Substitutions in a minibinder against a PemK/MazF family toxin

The target is a PemK/MazF family toxin from a type II toxin-antitoxin system, and the binder is an 84-residue helical minibinder. All structures and changes in binding described here come from computation, not laboratory measurement.

Target sequence: MKGKIVLVPFPFTDLTAAKLRPALVIYEGEKDVVLAFLSSKVPSELSDADVLVTKNHTEAGLKVDSVIKLDKIATVLKDLIVGELGELDEELRSKVNRKLKKMLEM

Starting design: GRAETDAEMRRLFEVLDRATIEFLRRQLAAVGPGASEDDLDEAFRLSEPYIREFALAVRGYIEGELPAEEALRRLRSAIERISQ

Co-folded model of the target and the binder:
């Protein structure tokens, strides 16, 4: 699942589709995943923890330009994942890994 | 009420987010310079028990198995434990 964009309920108090949020799987454990959330609020300048995914990246399955927020993470049980929208290509996966290492000061 | 509980849970997610990043930084600092992708994955694995505790309390609340006060207590406990 690492590198896939999934739908999860957030803030996890309501499982209706109206409250589903896209998130990138950055780590897959045995029973859970660590996610980084996406935001459709694209700032004029991206932070070091932001990765832009345009709607033209059709593999990701996003309807609008979005930003992966690598500093907005959560762990969820796999059974909270409602569906998969798509996945990052190799270029975006490499960019995510590079920025994640930088954010953690590796 | 429900709206107040949901707002507090969102706030606690933000606190957990920052505590998790700090936990990961501590794990990688113990490895030293040149930490690998495997070291990053191990740091994530070590964080799982604390974040799973948080996730289970959220699910219990959503499913009606936990009253709001008990769910919030468990969320705060998970944050405290990962922060130690």
């Amino acid at each position: 699942m690492k590198g896939k964009i999934v739908l999860v309920p957030f803030p996890f108090t309501d499982l209706t589709a109206a409250k589903l949020r896209p998130a990138l799987v950055i780590y897959e454990g045995e029973k859970d995943v660590v996610l980084a959330f996406l935001s459709s609020k694209v700032p004029s300048e991206l932070s070091d923890a932001d990765v832009l995914v345009t709607k033209n990246h059709t593999e990701a399955g996003l309807k609008v330009d979005s930003v992966i927020k690598l500093d907005k993470i959560a762990t969820v049980l796999k059974d909270l994942i409602v569906g998969e929208l798509g996945e990052l290509d190799e270029e975006l996966r490499s960019k995510v890994n590079r920025k994640l290492k930088k954010m953690l000061e590796m | 009420g429900r709206a107040e509980t949901d707002a507090e849970m969102r706030r606690l997610f933000e606190v957990l987010d920052r505590a998790t990043i700090e936990f990961l930084r501590r794990q990688l600092a113990a490895v030293g310079p040149g930490a690998s992708e495997d070291d990053l994955d191990e740091a994530f694995r070590l964080s799982e028990p604390y974040i799973r505790e948080f996730a289970l309390a959220v699910r219990g609340y959503i499913e009606g198995e936990l009253p709001a006060e008990e769910a919030l207590r468990r969320l705060r406990s998970a944050i405290e434990r990962i922060s130690q």

The starting design lays two helices against the toxin. On the first, binder Phe13 meets target Phe12 in a loop, while binder Leu24, Arg25 and Leu28 gather around target Leu104 in a helix. On the second, binder Phe44 rests against target Ile26, Tyr27, Val34 and Leu100, and binder Arg52 and Arg59 pair with target Asp32 and Asp79. Each candidate is made from, and compared with, the best sequence so far, called the working design.

1. The predicted consequence of changing aspartate 6 to leucine is preserved binding. In the first helix, binder Asp6 hydrogen-bonds to target Thr13, whereas leucine only grazes target Phe12. A new salt bridge between binder Glu14 and target Lys72 may help offset the loss. The starting design stays.

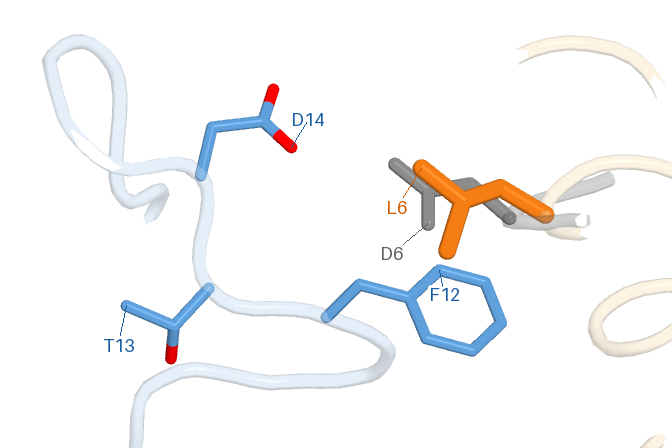
Aspartate 6 to leucine, with the old side chain gray, the new one orange, and target Phe12, Thr13 and Asp14 blue. Dashes in these pictures mark polar contacts in a single prediction; the discussion ignores those that don't recur across predictions.

2. In this model, changing aspartate 6 to leucine and leucine 24 to lysine appears to leave the binder far worse at binding. No reliable placement emerges. Since the first substitution is neutral alone, the lysine is implicated, probably because it puts a charge against the nonpolar target Leu104. Neither is kept.

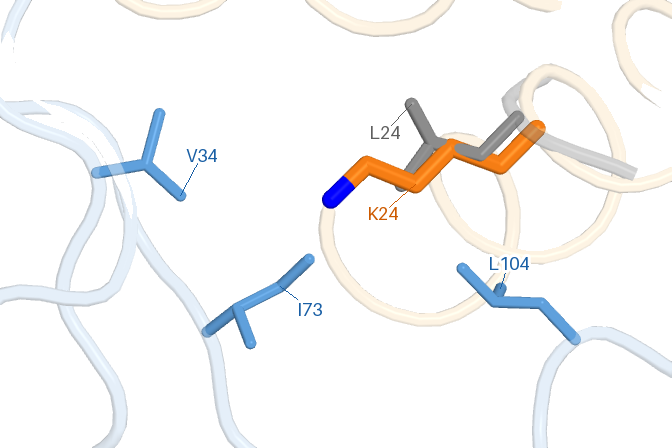
Leucine 24 to lysine, overlaid on the working design's pose, with target Val34, Ile73 and Leu104.

3. Assuming the binder changes glutamate 48 to valine, the complex is predicted to be far more stable. In the second helix, binder Glu48 holds its negative charge close to target Asp32. Valine sits against target Asp32 and Thr75 without that charge, so relief of repulsion is the likely explanation. The binder also shifts, and its Asp17 pairs with target Lys72. This becomes the working design.

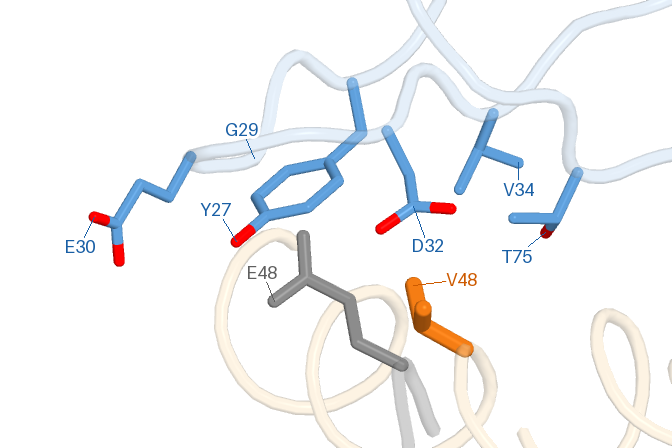
Glutamate 48 to valine, with target Tyr27, Asp32, Val34 and Thr75.

4. The expected consequence of changing aspartate 41 to glutamine and arginine 52 to tyrosine is weakened binding. These second-helix positions give up salt bridges to target Lys2 and Asp32, respectively. Glutamine still touches target Tyr27, and tyrosine reaches target Thr75 and Leu77, but such packing seems a poor exchange for paired charges. The pair is dropped.

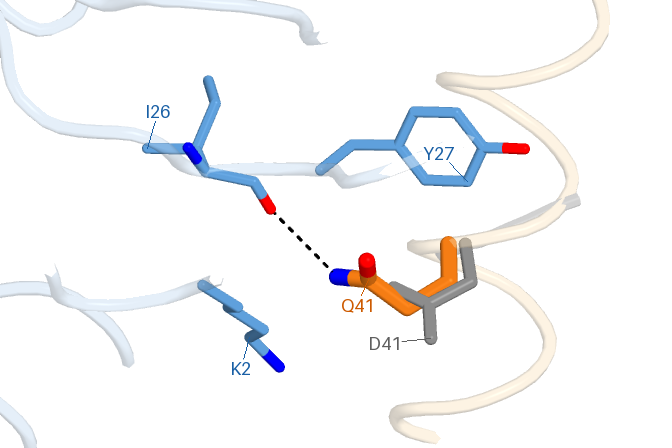
Aspartate 41 to glutamine, with target Lys2, Ile26 and Tyr27.

5. As modelled, changing aspartate 6 to methionine and leucine 28 to tyrosine leaves the binder much worse at binding. Binder position 6 trades target Leu15 for Phe12. Further along the helix, tyrosine keeps target Leu104 but exchanges Met106 for the charged Lys101 and Glu105. The ring may suit this spot less well than leucine, though neither substitution is tested alone. Both are discarded.

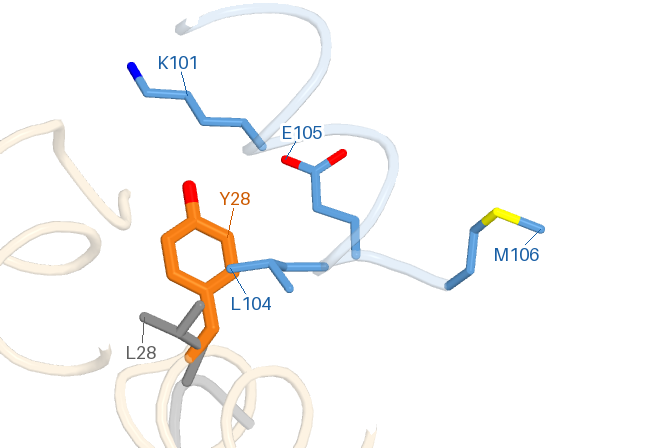
Leucine 28 to tyrosine, with target Lys101, Leu104, Glu105 and Met106.

6. If the binder changes aspartate 17 to tyrosine and alanine 35 to arginine, the complex is expected to be far less stable. Binder Asp17 has a salt bridge to target Lys72 that tyrosine cannot make, while binder Ala35, in a loop, only brushes target Met106. The candidate cannot be placed with confidence, so the cause stays uncertain, and the working design stands.

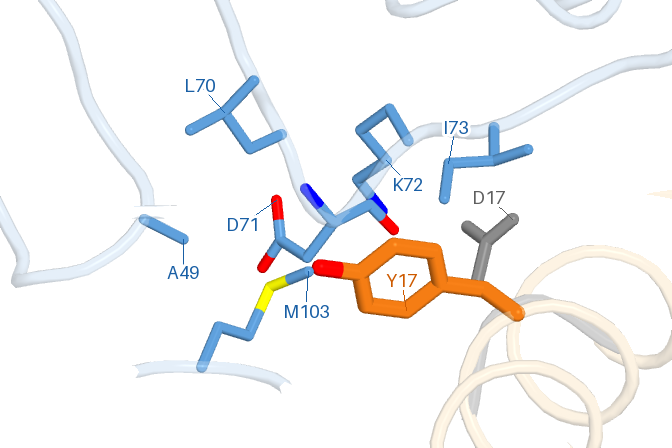
Aspartate 17 to tyrosine, overlaid on the working design's pose, with target Asp71, Lys72 and Ile73.

7. The computed consequence of changing isoleucine 21 to methionine and arginine 25 to lysine is weaker binding. Binder position 21 keeps target Met103 but trades Leu104 for Ile73. Lysine preserves the salt bridge to target Glu105 yet loses arginine's hydrogen bond to the backbone of target Met103. Either loss could matter, and neither substitution is retained.

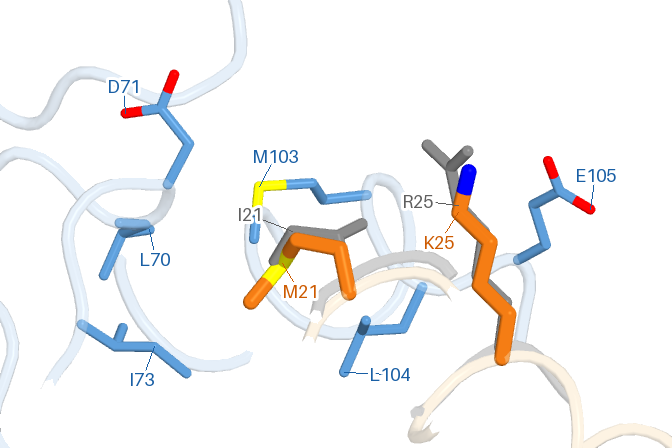
Isoleucine 21 to methionine and arginine 25 to lysine, with target Ile73, Met103, Leu104 and Glu105.

8. In this model, changing phenylalanine 13 to tryptophan and valine 48 to tyrosine appears to make binding far worse. Beforehand, binder Phe13 lies against target Phe10 and Phe12, and binder Val48 against target Asp32 and Thr75. The larger rings may crowd these sites, but there is no dependable pose to confirm it. The candidate is set aside.

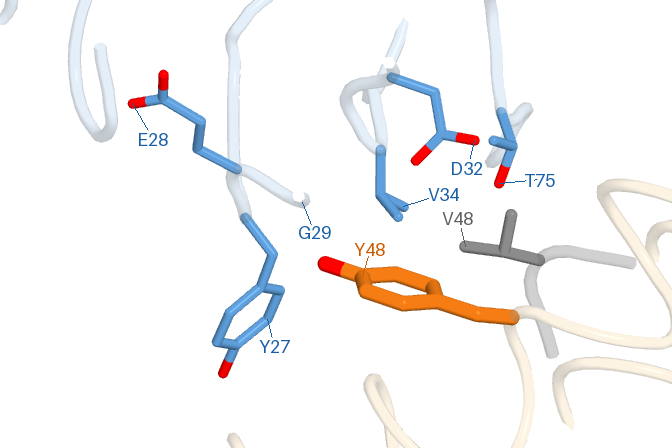
Valine 48 to tyrosine, with target Tyr27, Asp32, Val34 and Thr75.

9. Assuming the binder changes arginine 2 to valine and arginine 25 to phenylalanine, the predicted complex is much less stable. Binder position 2 has little contact to lose. Binder Phe25 still lies against target Leu104 and Glu105, but can neither form the salt bridge to Glu105 nor hydrogen-bond to target Met103. That makes it the likelier cause, although it is not isolated. Neither is carried forward.

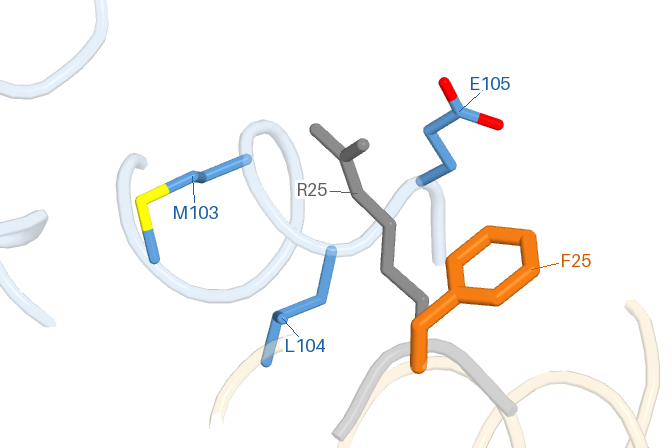
Arginine 25 to phenylalanine, with target Met103, Leu104 and Glu105.

10. The predicted consequence of changing aspartate 6 to leucine, now with binder Val48 present, is weakened binding. Either side chain touches target Leu15, though binder Met9 loses its own contact there. The contacts do not clearly explain the decline, but a substitution that is neutral in one design need not be in another. Aspartate stays.

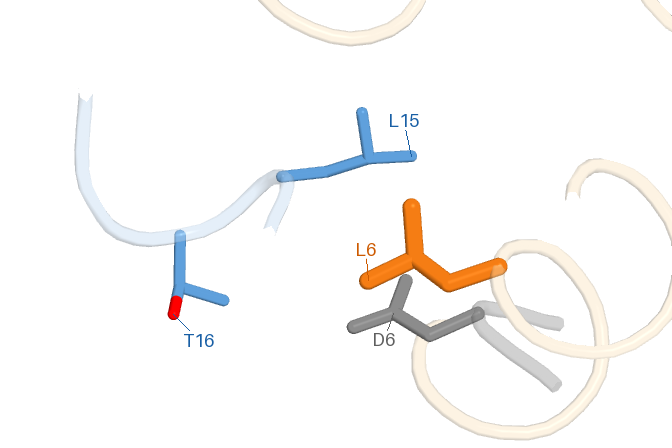
Aspartate 6 to leucine, with target Leu15 and Thr16.

11. As modelled, changing valine 48 to alanine leaves the binder no better or worse at binding. Alanine keeps target Thr75 and no longer reaches target Asp32. This suggests that valine's advantage over glutamate comes mainly from removing the charge, with packing secondary. Valine remains.

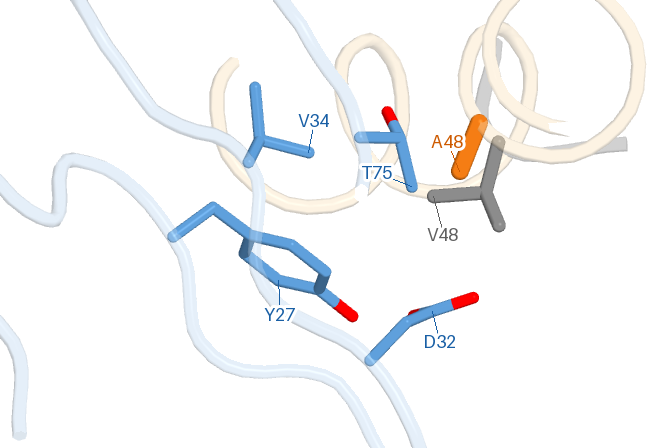
Valine 48 to alanine, with target Tyr27, Asp32, Val34 and Thr75.

12. If the binder changes aspartate 17 to glutamate and glutamate 37 to aspartate, the complex is expected to be about as stable as before. The acids keep their respective salt bridges to target Lys72 and Lys101, whose flexible side chains may absorb the differences in length. Binder Glu17 also hydrogen-bonds to the backbone of target Ile73. The working design is unchanged.

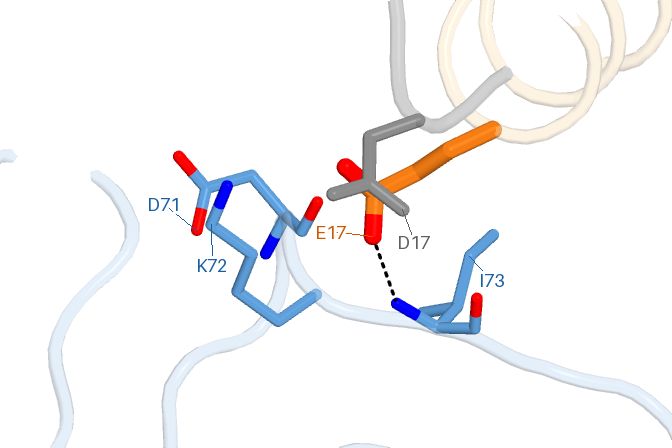
Aspartate 17 to glutamate, with target Asp71, Lys72 and Ile73.

13. The computed consequence of changing arginine 25 to aspartate and aspartate 41 to lysine is greatly weakened binding. The original residues form salt bridges with target Glu105 and Lys2, respectively, so each reversal would bring like charges together. Repulsion is plausible, but the candidate's position is too uncertain to show it. Both are rejected.

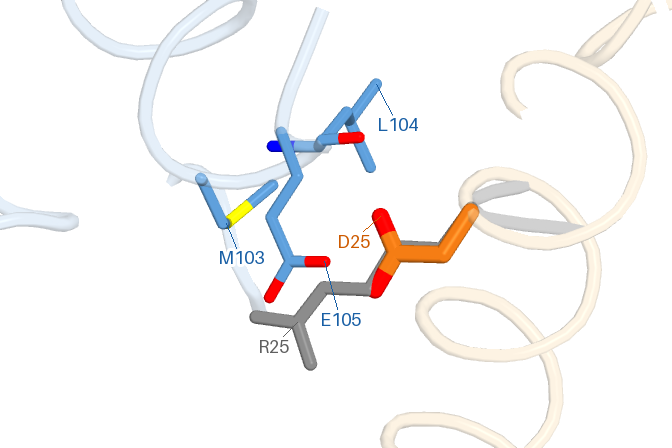
Arginine 25 to aspartate, overlaid on the working design's pose, with target Met103, Leu104 and Glu105.

14. In this model, changing glutamate 37 to aspartate and alanine 55 to asparagine appears to leave the binder better at binding. Binder Asp37 maintains the links to target Asn97 and Lys101. Where alanine hardly reaches target Thr75, binder Asn55 hydrogen-bonds to that strand residue's backbone and touches target Phe12. The binder shifts, its Ala35 backbone bonding to target Lys101 while its Asp17 loses the bridge to target Lys72. Asparagine may be the main contributor, but it is not tested alone. Both substitutions enter the working design.

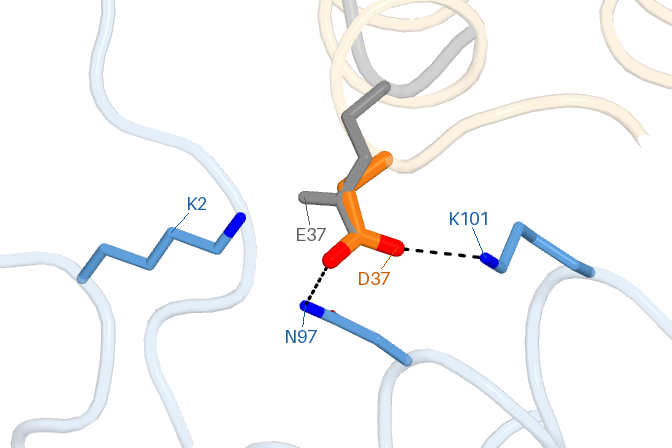
Glutamate 37 to aspartate, with target Lys2, Asn97 and Lys101.

15. Assuming the binder changes phenylalanine 13 to glutamine and isoleucine 51 to alanine, the complex is predicted to be more stable. Binder position 13 moves from target Thr13 to Phe12, and alanine keeps isoleucine's contact with target Thr75. Binder Arg10, Asp17 and Asn55 gain contacts with target Pro11, Ala74 and Leu77, respectively. Smaller side chains may let the helices settle better, though the credit cannot be divided. Both are carried forward.

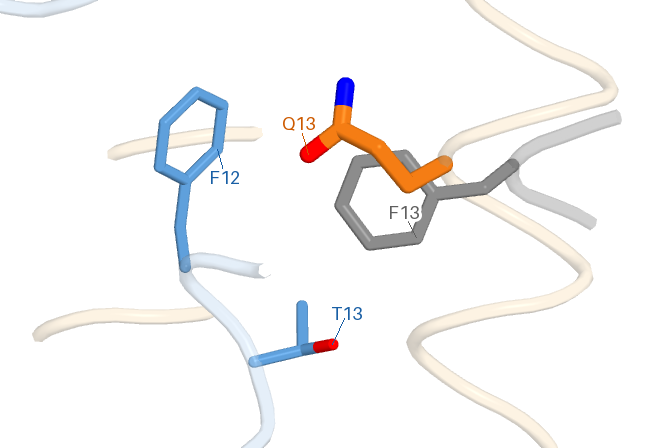
Phenylalanine 13 to glutamine, with target Phe12 and Thr13.

16. The expected consequence of changing arginine 52 to isoleucine and arginine 59 to glutamate is much weaker binding. The salt bridges to target Asp32 and Asp79 disappear. Isoleucine adds packing along target Thr75, Val76 and Leu77, while glutamate finds no lasting partner. This acidic part of the toxin seems to favor positive partners, and both arginines stay.

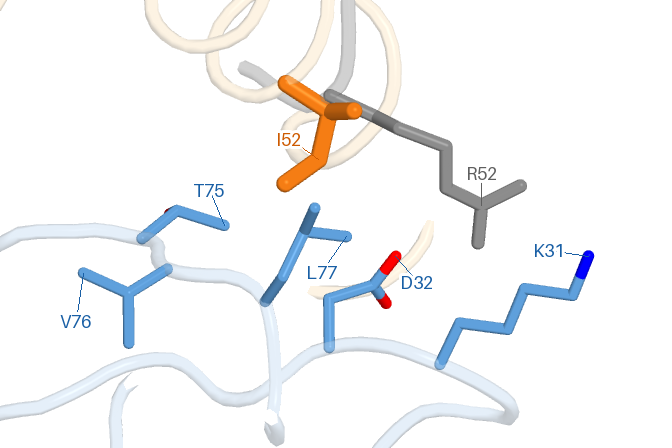
Arginine 52 to isoleucine, with target Asp32, Thr75, Val76 and Leu77.

17. As modelled, changing aspartate 37 to tryptophan and alanine 51 to serine leaves the binder far worse at binding. Tryptophan spreads over target Asn97, Lys101 and Met106, but Lys101 loses both its salt bridge and its hydrogen bond to the binder's Ala35 backbone. Serine still touches target Thr75. The lost polar links are a plausible cause, though serine may contribute. Neither is adopted.

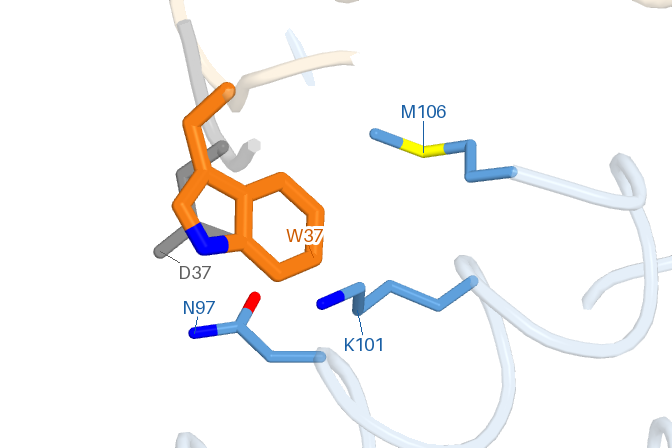
Aspartate 37 to tryptophan, with target Asn97, Lys101 and Met106.

18. If the binder changes glycine 34 to asparagine and valine 48 to isoleucine, the predicted complex is about as stable as before. Binder loop position 34 only skims target Glu105 either way. Isoleucine loses target Tyr27 but stays against target Asp32, consistent with this site accepting modest, uncharged side chains. The working design stands.

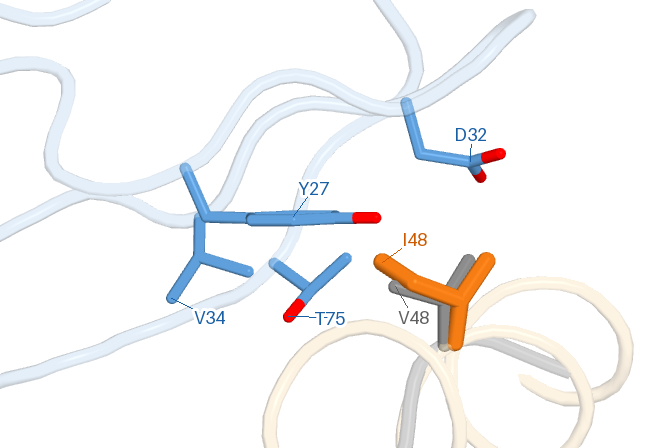
Valine 48 to isoleucine, with target Tyr27, Asp32, Val34 and Thr75.

19. The predicted consequence of changing phenylalanine 44 to leucine and serine 83 to alanine is preserved binding. Leucine holds target Ile26 and Tyr27 while giving up Val34 and Leu100, so the full ring may be dispensable. Binder position 83, in the third helix, has no persistent contact in either form. Neither is kept.

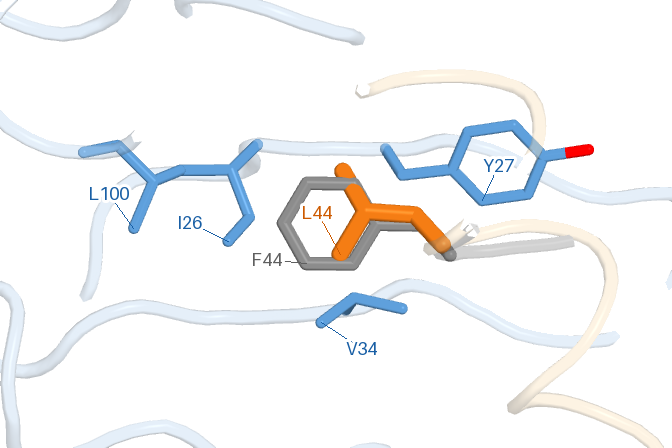
Phenylalanine 44 to leucine, with target Ile26, Tyr27, Val34 and Leu100.

The best design overall is candidate 15, which has a confidently modelled interface and is predicted to bind far better than the start. It carries phenylalanine 13 to glutamine, glutamate 37 to aspartate, glutamate 48 to valine, isoleucine 51 to alanine and alanine 55 to asparagine.

Final design: GRAETDAEMRRLQEVLDRATIEFLRRQLAAVGPGASDDDLDEAFRLSVPYAREFNLAVRGYIEGELPAEEALRRLRSAIERISQ

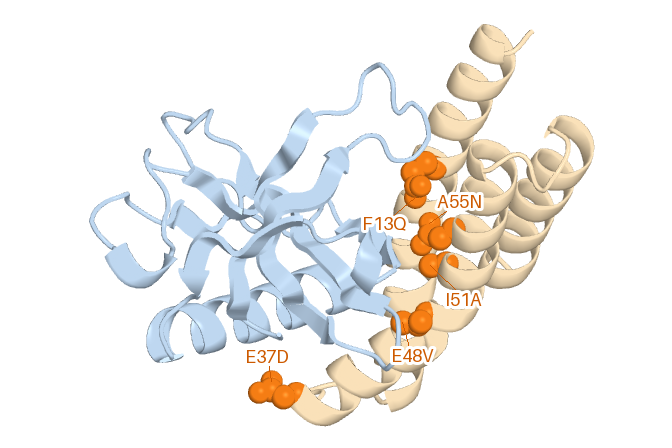
The final complex, with the target pale blue, the binder pale orange, and side chains that differ from the start as orange spheres.

Against this target, the predictions most clearly favor a small or medium nonpolar side chain at binder position 48, beside target Asp32. They also favor nonpolar packing by binder Leu24 and Leu28 around target Leu104, and accept phenylalanine or leucine at binder position 44 against target Ile26 and Tyr27.

Evidence for the remaining positions comes from paired substitutions and is less direct. The predictions favor binder arginines at 52 and 59 facing target Asp32 and Asp79, acids at 37 and 41 facing target Lys101 and Lys2, and Arg25 and Asn55 to bond with the target backbone at Met103 and Thr75. Binder Gln13 and Ala51 are favored together. The changes to avoid are an acid at position 48, a lysine at 24, reversed charges in salt bridges, and bulky nonpolar side chains that add packing at the cost of those bridges.